Q: What surface of the target does this antibody cover?

A: The target is an Rrf2 family transcriptional regulator from Candidatus Marinimicrobia. The antibody Fv covers a positively charged helical face, neighbouring strands with hydrophobic side chains, and a loop bearing an arginine. Each effect comes from comparing predicted interfaces, so structures and outcomes alike are computed, not measured.

Q: The target sequence is: MIQVTKAGEYGLRALAYLVNQGPGVKVSIAEISQARQIPEPYLRKLLKPLIQKGILVSIRGVAGGVMVGRPLEEITFLEVIEALEGPINLNTCLVHNETCQFIGDCGMHPVWIEAQEAMFKILGGKTLNALLDPH

The starting antibody is: VH: EVQLVESGGGLVQPGGSLRLSCAASGYTFGTYYINWVRQAPGKGLEWVGDILFYFGITNYNQNFKDRFTISRDKSKNTAYLQMNSLRAEDTAVYYCARRLYPGSASSGMAYWGQGTLVTVSS VL: DIQMTQSPSSLSASVGDRVTITCRASESVSDLLDNYLNWFQQKPGKAPKLLIYSADNLLSGVPSRFSGSGSGTDFTLTISSLQPEDFATYYCHQSLSVTEAFGQGTKVEIK

A model of the two together, with the target as the first chain:
Amino acid sequence: MIQVTKAGEYGLRALAYLVNQGPGVKVSIAEISQARQIPEPYLRKLLKPLIQKGILVSIRGVAGGVMVGRPLEEITFLEVIEALEGPINLNTCLVHNETCQFIGDCGMHPVWIEAQEAMFKILGGKTLNALLDPH
Amino acid sequence: EVQLVESGGGLVQPGGSLRLSCAASGYTFGTYYINWVRQAPGKGLEWVGDILFYFGITNYNQNFKDRFTISRDKSKNTAYLQMNSLRAEDTAVYYCARRLYPGSASSGMAYWGQGTLVTVSS
Amino acid sequence: DIQMTQSPSSLSASVGDRVTITCRASESVSDLLDNYLNWFQQKPGKAPKLLIYSADNLLSGVPSRFSGSGSGTDFTLTISSLQPEDFATYYCHQSLSVTEAFGQGTKVEIK
């Protein structure tokens, strides 16, 4: 089955909450945890790769928390999903060409490449603006 | 290539002021925290403070917070350390340093400049 | 504020020796997700160089003879076989608290 993990799903739910608080708004980990029903330790684990990629920034101190690190139109769904899930591949032969003994003569390998490129074009063409609630 | 370069050090009299600069070539600081660290002659390292470059949010070592101000200019890709009411014990090499990860306030300081010497003497 | 104490303050060693430096924090510098403890090497007239981050992660390009261990309040830097280029001063550093801190340093000298 091809699907995002719980990490991907909950990470996107946390981001959707944070994005809708507005640009430059700091939000505490506790607030996100309560609003999205994600235990604080798990939420911190989800947010860490987003911070390390600069999608989010962390703020120290009593009034600290997290906020969006770049303009929403500059942050793609693809980069968010890859931060949360790691590199995404539709089939194992797309991870390492040398892992399939039939590379070069495989009728399925080009099909997997084409499918993966189509998925990346869509996810790479959508930005976090899509998470904004309508007025 | 990641390079940090400090400038603005020199000789200043007690009670004087000096502004240090930290610039990078080859990339923008973006959402990195930029740190100031100093080292008095023959002494250890002392963290002065940092700035979240894009947003201008600062943190200070309490020993310096009344006399030192950290700021930045996004258009020049430059962070600053403004030092006022300088004392002889502020004589040190001042380094700027960037964190390993963008967005992180707590990751290790992976990239350092060469340092700039500030001498506070009559 | 979290204070960092290194031991020893200095040591003399020969090429090939195993060197161990300890760092103690006045409060835990660890949580469930990370150890906020870093190790730096500094040679005279040079900027510090990051060796190890998160207590035990070797930075890319740092020789494998360097290793770190520990959690909570007690941390160790080990050099398994000292080389001529390893004679330097070593600092531990905590990055957890609002005011960050370095240890006082450990000078490793040639015997």

Numbering each chain sequentially, what sits where?

A: The first two heavy-chain loops lie over target Val57, Ile59 and Met67, while the third reaches target Gln52, Ser58 and Arg60. The light chain meets the target's helical face and Arg60. Antibody residues are marked heavy or light; the rest are the target's.

Q: The first step changes heavy arginine 99 to serine and heavy serine 104 to arginine. The original arginine sits near the like-charged Arg60, and the serine grazes Ile51 and Ser58. Which binds more tightly, the variant or the start?

A: The start, by a wide predicted margin, so it remains the current lead. The variant cannot be placed reliably, leaving no contacts to explain the loss.

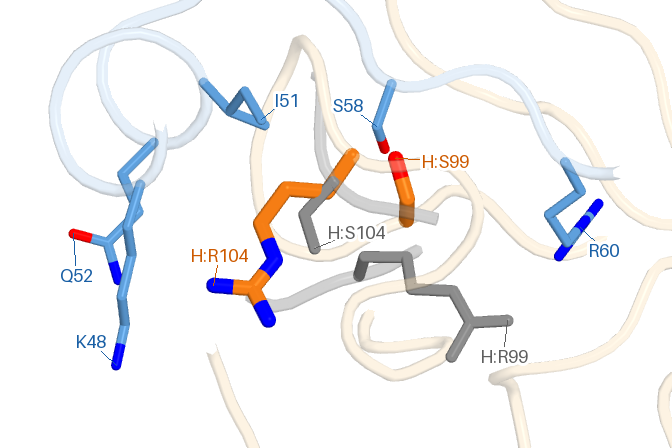
Heavy arginine 99 to serine and serine 104 to arginine, with old side chains gray, new ones orange, and target residues, including Ser58 and Arg60, blue. The close-ups each come from a single predicted structure, whose polar contacts are dashed; the description keeps to bonds found in a majority of the models.

Q: Next come heavy tyrosine 101 to phenylalanine and heavy alanine 105 to valine. The tyrosine rests against Gln52; the alanine touches Arg60, and its backbone hydrogen-bonds to Ser58 and Arg60. Is this affinity-enhancing, reducing or neutral?

A: Affinity-reducing in the prediction, and not kept. Phenylalanine still meets Gln52 and valine Arg60, but the backbone bonds disappear. A branched side chain may fit poorly there.

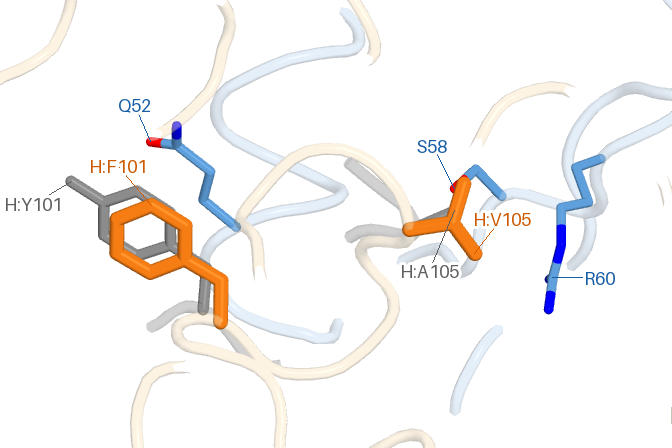
Heavy tyrosine 101 to phenylalanine and alanine 105 to valine, with target Gln52, Ser58 and Arg60.

Q: Take heavy phenylalanine 55 to tyrosine and light glutamate 100 to aspartate. The ring lies against Val57, Met67 and Gly69; the glutamate salt-bridges Arg60. True or false: the variant binds less tightly?

A: False; it is predicted to bind more tightly and becomes the current lead. Tyrosine retains Val57 and Met67, reaches Gly24 and hydrogen-bonds to the Val68 backbone. Aspartate keeps the salt bridge, and the light Val98 backbone gains a bond to Arg60. The added hydroxyl, the shorter acid or both could be responsible.

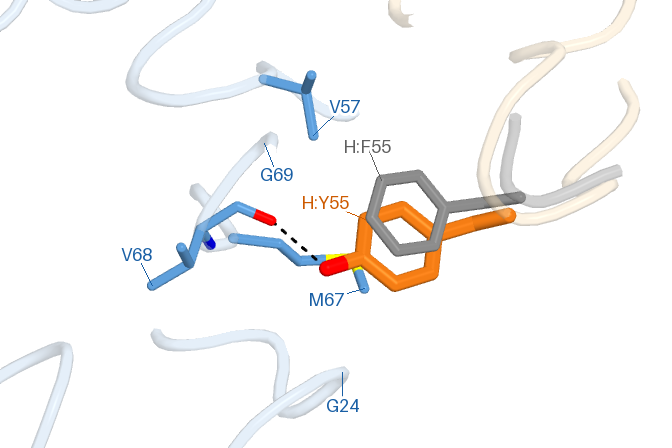
Heavy phenylalanine 55 to tyrosine, with target Gly24, Val57, Met67 and Val68.

Q: Would heavy tyrosine 55 to phenylalanine and light aspartate 100 to glutamine, replacing those partners of Val68 and Arg60, leave the antibody worse at holding the target, or better?

A: Worse, as modelled, so the lead stands. Phenylalanine cannot make the bond to Val68, and neutral glutamine only brushes Arg60. Either loss could matter.

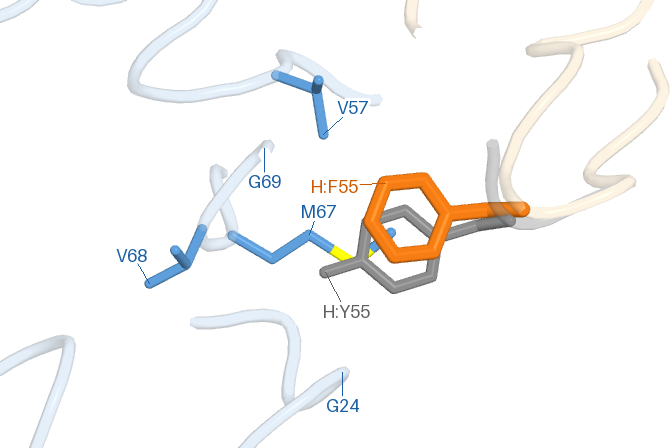
Heavy tyrosine 55 to phenylalanine, with target Val57, Met67, Val68 and Gly69.

Q: Heavy Tyr54 skims Gly69 and Pro71, and heavy Tyr101 meets Gln52. Would heavy tyrosine 54 to arginine with heavy tyrosine 101 to leucine compromise the hold?

A: Yes, severely, by prediction, and both are dropped. No dependable complex emerges, so the cause is unclear.

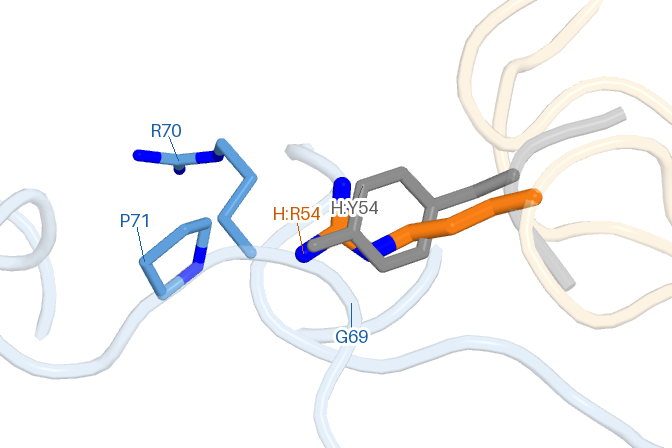
Heavy tyrosine 54 to arginine, with target Gly69, Arg70 and Pro71.

Q: Now heavy tyrosine 54 to tryptophan, at that same edge, joins heavy isoleucine 57 to tyrosine, where isoleucine touches Met67. Which way does binding move?

A: Sharply downward in the prediction; neither is kept. Tryptophan finds no stable contact. The new tyrosine reaches Ile59 and Met67, but heavy Tyr55 loses Gly24. The larger rings may crowd this loop.

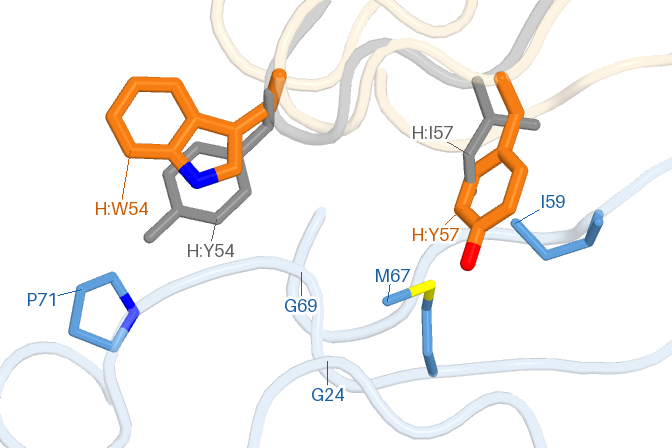
Heavy tyrosine 54 to tryptophan and isoleucine 57 to tyrosine, with target Gly24, Ile59 and Met67.

Q: Consider light valine 98 to histidine and light aspartate 100 to leucine. The old residues hold Arg60 by a backbone bond and a salt bridge. Does the variant or the current lead bind more tightly?

A: The current lead is expected to, by far, and stays. Both new residues merely lean on Arg60, and light Ser97 loses its bond to it too. Packing apparently cannot replace polar partners around this charge.

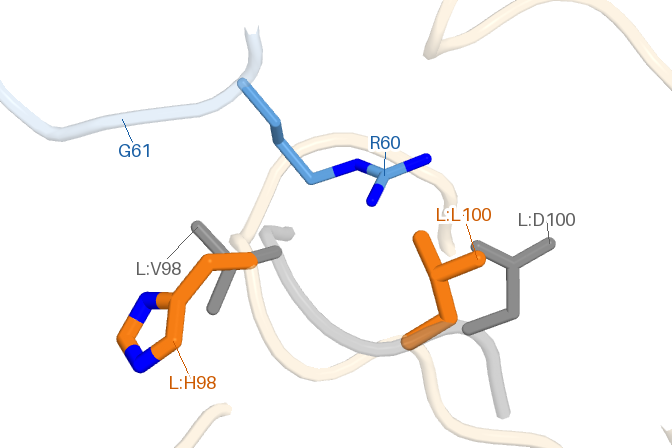
Light valine 98 to histidine and aspartate 100 to leucine, with target Arg60 and Gly61.

Q: Heavy Ala105 bonds to Ser58 and touches Arg60, which light Asp100 salt-bridges. How would you categorise heavy alanine 105 to proline with light aspartate 100 to glutamate?

A: As reducing predicted affinity, so it is set aside. Glutamate keeps the bridge and the proline backbone bonds to Arg60. However, heavy Asp50 loses its own bridge to Arg60, and heavy positions 103 and 105 each lose a bond to Ser58. Proline's missing amide hydrogen or the longer acid may unsettle this network.

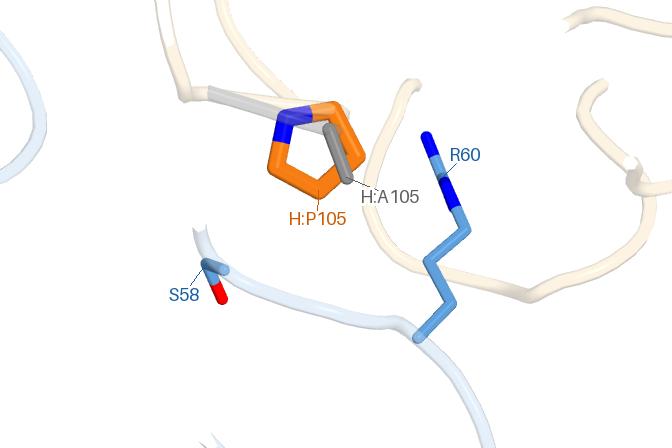
Heavy alanine 105 to proline, with target Ser58 and Arg60.

Q: Next are heavy proline 102 to methionine and heavy glycine 103 to serine. The proline nestles against Gln52, Lys53 and Gly54; the glycine bonds backbone to backbone with Ile51 and Ser58. True or false: binding weakens?

A: True, and the predicted loss is large, so the lead is unchanged. The variant has no trustworthy placement. Perhaps the loop's shape depends on rigid proline beside tiny glycine.

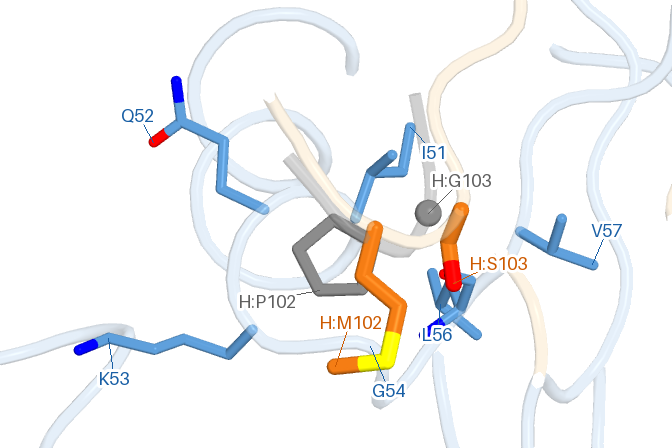
Heavy proline 102 to methionine and glycine 103 to serine, with target Ile51, Gln52, Lys53 and Gly54.

Q: Heavy Leu52 rests on Val57, and light Asp34 salt-bridges Lys48. Hypothetically, would heavy leucine 52 to valine with light aspartate 34 to asparagine give a poorer binder or a stronger one?

A: A poorer one, as computed; neither carries forward. Valine hardly reaches Val57, asparagine has no lasting contact, and the third heavy loop loses bonds to Ser58. Shorter reach, lost charge or both may be the cause.

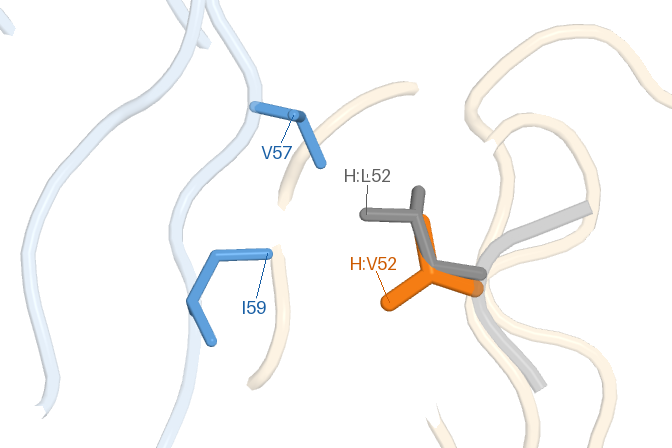
Heavy leucine 52 to valine, with target Val57 and Ile59.

Q: Heavy Thr31 contacts Val57 and Gly69, and heavy Tyr101 contacts Gln52. Would heavy threonine 31 to serine with heavy tyrosine 101 to histidine compromise the hold?

A: Unlikely; the predicted hold is about the same, and the lead stays. Serine hydrogen-bonds to the Gly69 backbone, perhaps offsetting lost packing, while histidine still offers Gln52 a ring.

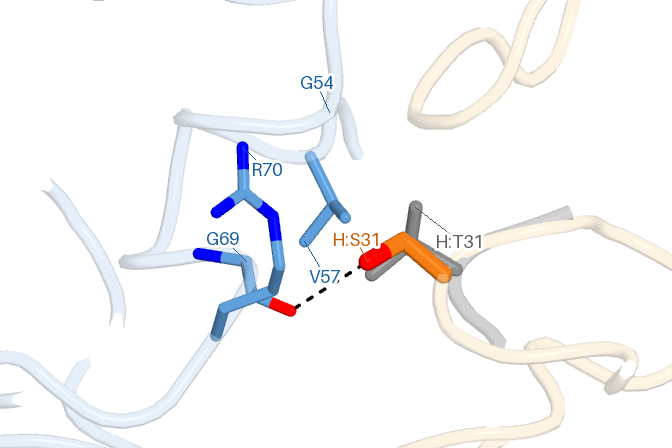
Heavy threonine 31 to serine, with target Val57 and Gly69.

Q: Now heavy tyrosine 101 to phenylalanine, beside Gln52, comes with light serine 97 to glycine, where the backbone bonds to Arg60. In which direction does binding shift?

A: No real shift is predicted, and neither is adopted. Both contacts survive, presumably because neither needs a hydroxyl. This hints that valine at heavy 105 causes the second step's loss, without isolating it.

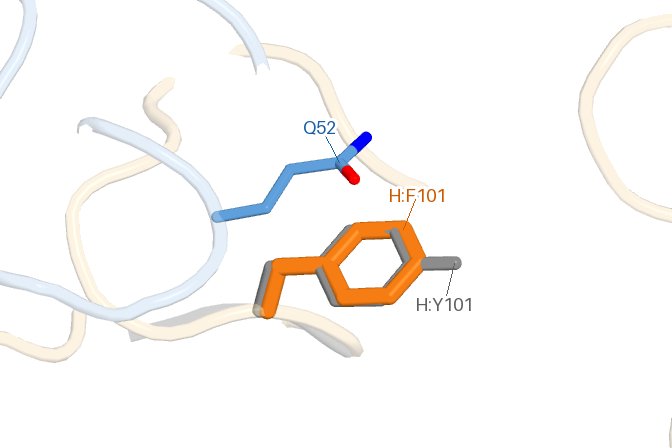
Heavy tyrosine 101 to phenylalanine, with target Gln52.

Q: Take heavy tyrosine 33 to threonine and heavy arginine 99 to tryptophan. The tyrosine bonds to the Ser58 backbone, and the arginine neighbours Arg60. Which binds more tightly, variant or current lead?

A: The current lead, which stays far ahead in the prediction. The variant's position is uncertain, though threonine may be too short to reach Ser58, or tryptophan too bulky.

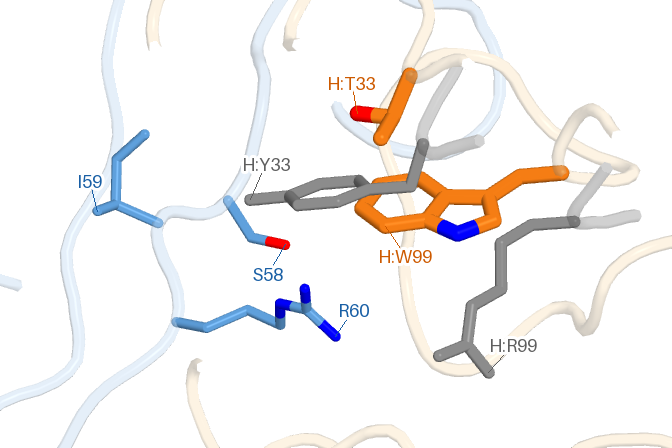
Heavy tyrosine 33 to threonine and arginine 99 to tryptophan, with target Ser58, Ile59 and Arg60.

Q: Heavy Pro102 lies against Gln52, Lys53 and Gly54, and the light Val98 backbone bonds to Arg60. Is heavy proline 102 to serine with light valine 98 to tryptophan affinity-enhancing, reducing or neutral?

A: Strongly affinity-reducing, as predicted, so both are dropped. Tryptophan keeps the backbone bond and spreads over Arg60, Gly61 and Val62, but serine scarcely meets the target, heavy Tyr55 loses Val57, and heavy Ala105 loses Arg60. The loop may slacken without proline, or the large ring may displace the antibody.

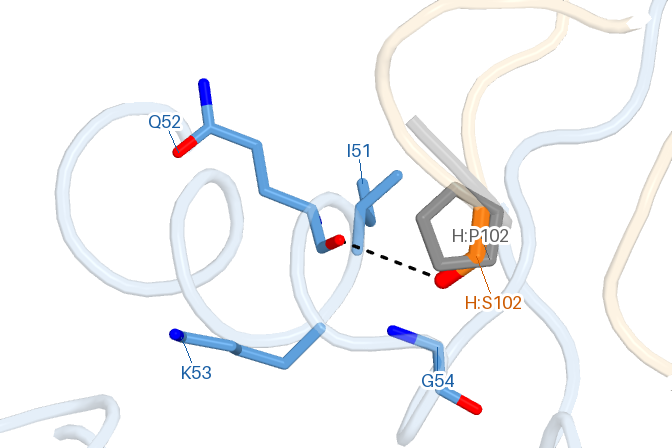
Heavy proline 102 to serine, with target Ile51, Gln52, Lys53 and Gly54.

Q: Heavy tyrosine 33 to tryptophan replaces a partner of the Ser58 backbone, and heavy tyrosine 54 to glutamine replaces the ring skimming Gly69 and Pro71. True or false: this variant binds less tightly?

A: False; it binds more tightly, as modelled, and becomes the current lead. Tryptophan keeps the Ser58 bond and also covers Ile59, glutamine grazes Gly69, and the light Ser95 backbone gains a bond to Arg60. The indole plausibly combines a hydrogen-bond donor with broader packing, but neither substitution appears alone.

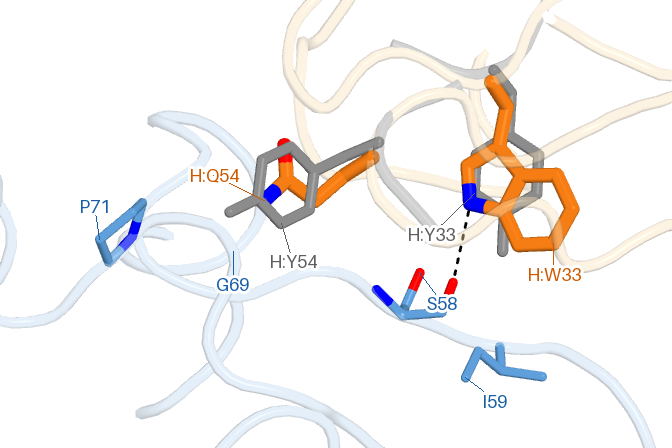
Heavy tyrosine 33 to tryptophan and tyrosine 54 to glutamine, with target Ser58, Ile59, Gly69 and Pro71.

Q: Heavy Tyr55 touches Gly24, Val57 and Met67 and bonds to Val68, while light Leu96 brushes Arg60. Would heavy tyrosine 55 to arginine with light leucine 96 to histidine leave the antibody worse at gripping the target, or better?

A: Far worse, by prediction, so the lead stands. Arginine keeps Met67 and the Val68 bond but loses Gly24 and Val57; histidine only skims Arg60. The hydrogen bond may be insufficient without the ring, though histidine could share the blame.

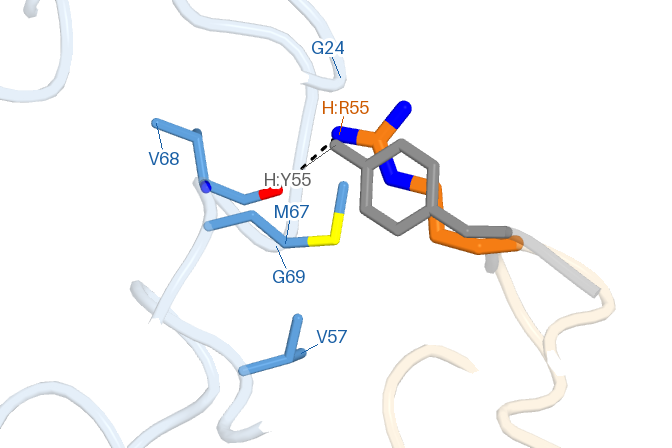
Heavy tyrosine 55 to arginine, with target Gly24, Val57, Met67 and Val68.

Q: Consider heavy glycine 103 to aspartate and light leucine 96 to tyrosine. The glycine backbone bonds to Ile51 and Ser58, and the leucine grazes Arg60. Which way does binding move?

A: Steeply downward in the prediction, and neither is kept. No reliable arrangement shows why, but the close backbone contact at heavy 103 may leave no room for a side chain.

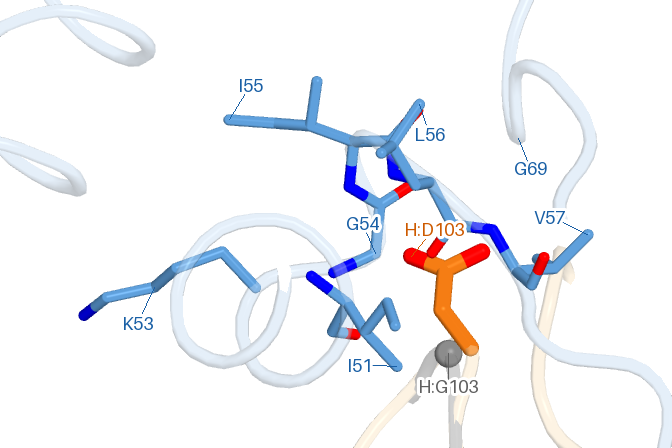
Heavy glycine 103 to aspartate, laid onto the earlier design's pose, with target Ile51, Gly54, Leu56 and Val57.

Q: Which design comes out best overall?

A: The one carrying heavy tyrosine 33 to tryptophan, heavy tyrosine 54 to glutamine, heavy phenylalanine 55 to tyrosine and light glutamate 100 to aspartate. It is predicted to bind far better than the start, with a confidently modelled interface.

Its sequence is: VH: EVQLVESGGGLVQPGGSLRLSCAASGYTFGTYWINWVRQAPGKGLEWVGDILFQYGITNYNQNFKDRFTISRDKSKNTAYLQMNSLRAEDTAVYYCARRLYPGSASSGMAYWGQGTLVTVSS VL: DIQMTQSPSSLSASVGDRVTITCRASESVSDLLDNYLNWFQQKPGKAPKLLIYSADNLLSGVPSRFSGSGSGTDFTLTISSLQPEDFATYYCHQSLSVTDAFGQGTKVEIK

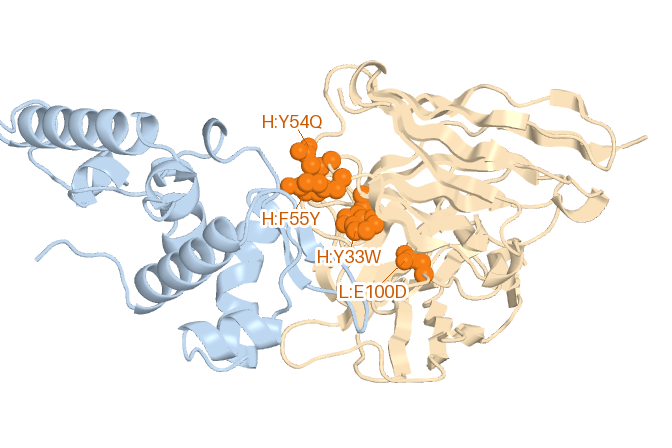
The whole final complex, with the target pale blue, the antibody pale orange, and side chains that differ from the start as orange spheres.

Q: What does this target want from a binder?

A: The predictions favor surrounding Arg60 with aspartates at heavy 50 and light 100, plus backbone bonds from the third light loop, while light Asp34 pairs with Lys48. Over Val57, Ile59 and Met67, they favor rings that also hydrogen-bond to the target's backbone, heavy Trp33 and Tyr55, flanked by aliphatic heavy Leu52 and Ile57. Heavy Pro102, Gly103 and Ala105 appear best left compact, holding their loop against the helix end and Ser58. Heavy 101 accepts several rings, and heavy 31 and light 97 tolerate smaller residues.

Because the substitutions come in pairs, individual blame is uncertain. Still, the predictions argue against neutralising the light-chain acids, adding bulk at heavy 54, 57 or 103 or light 98, or replacing heavy Arg99, despite its like charge beside Arg60.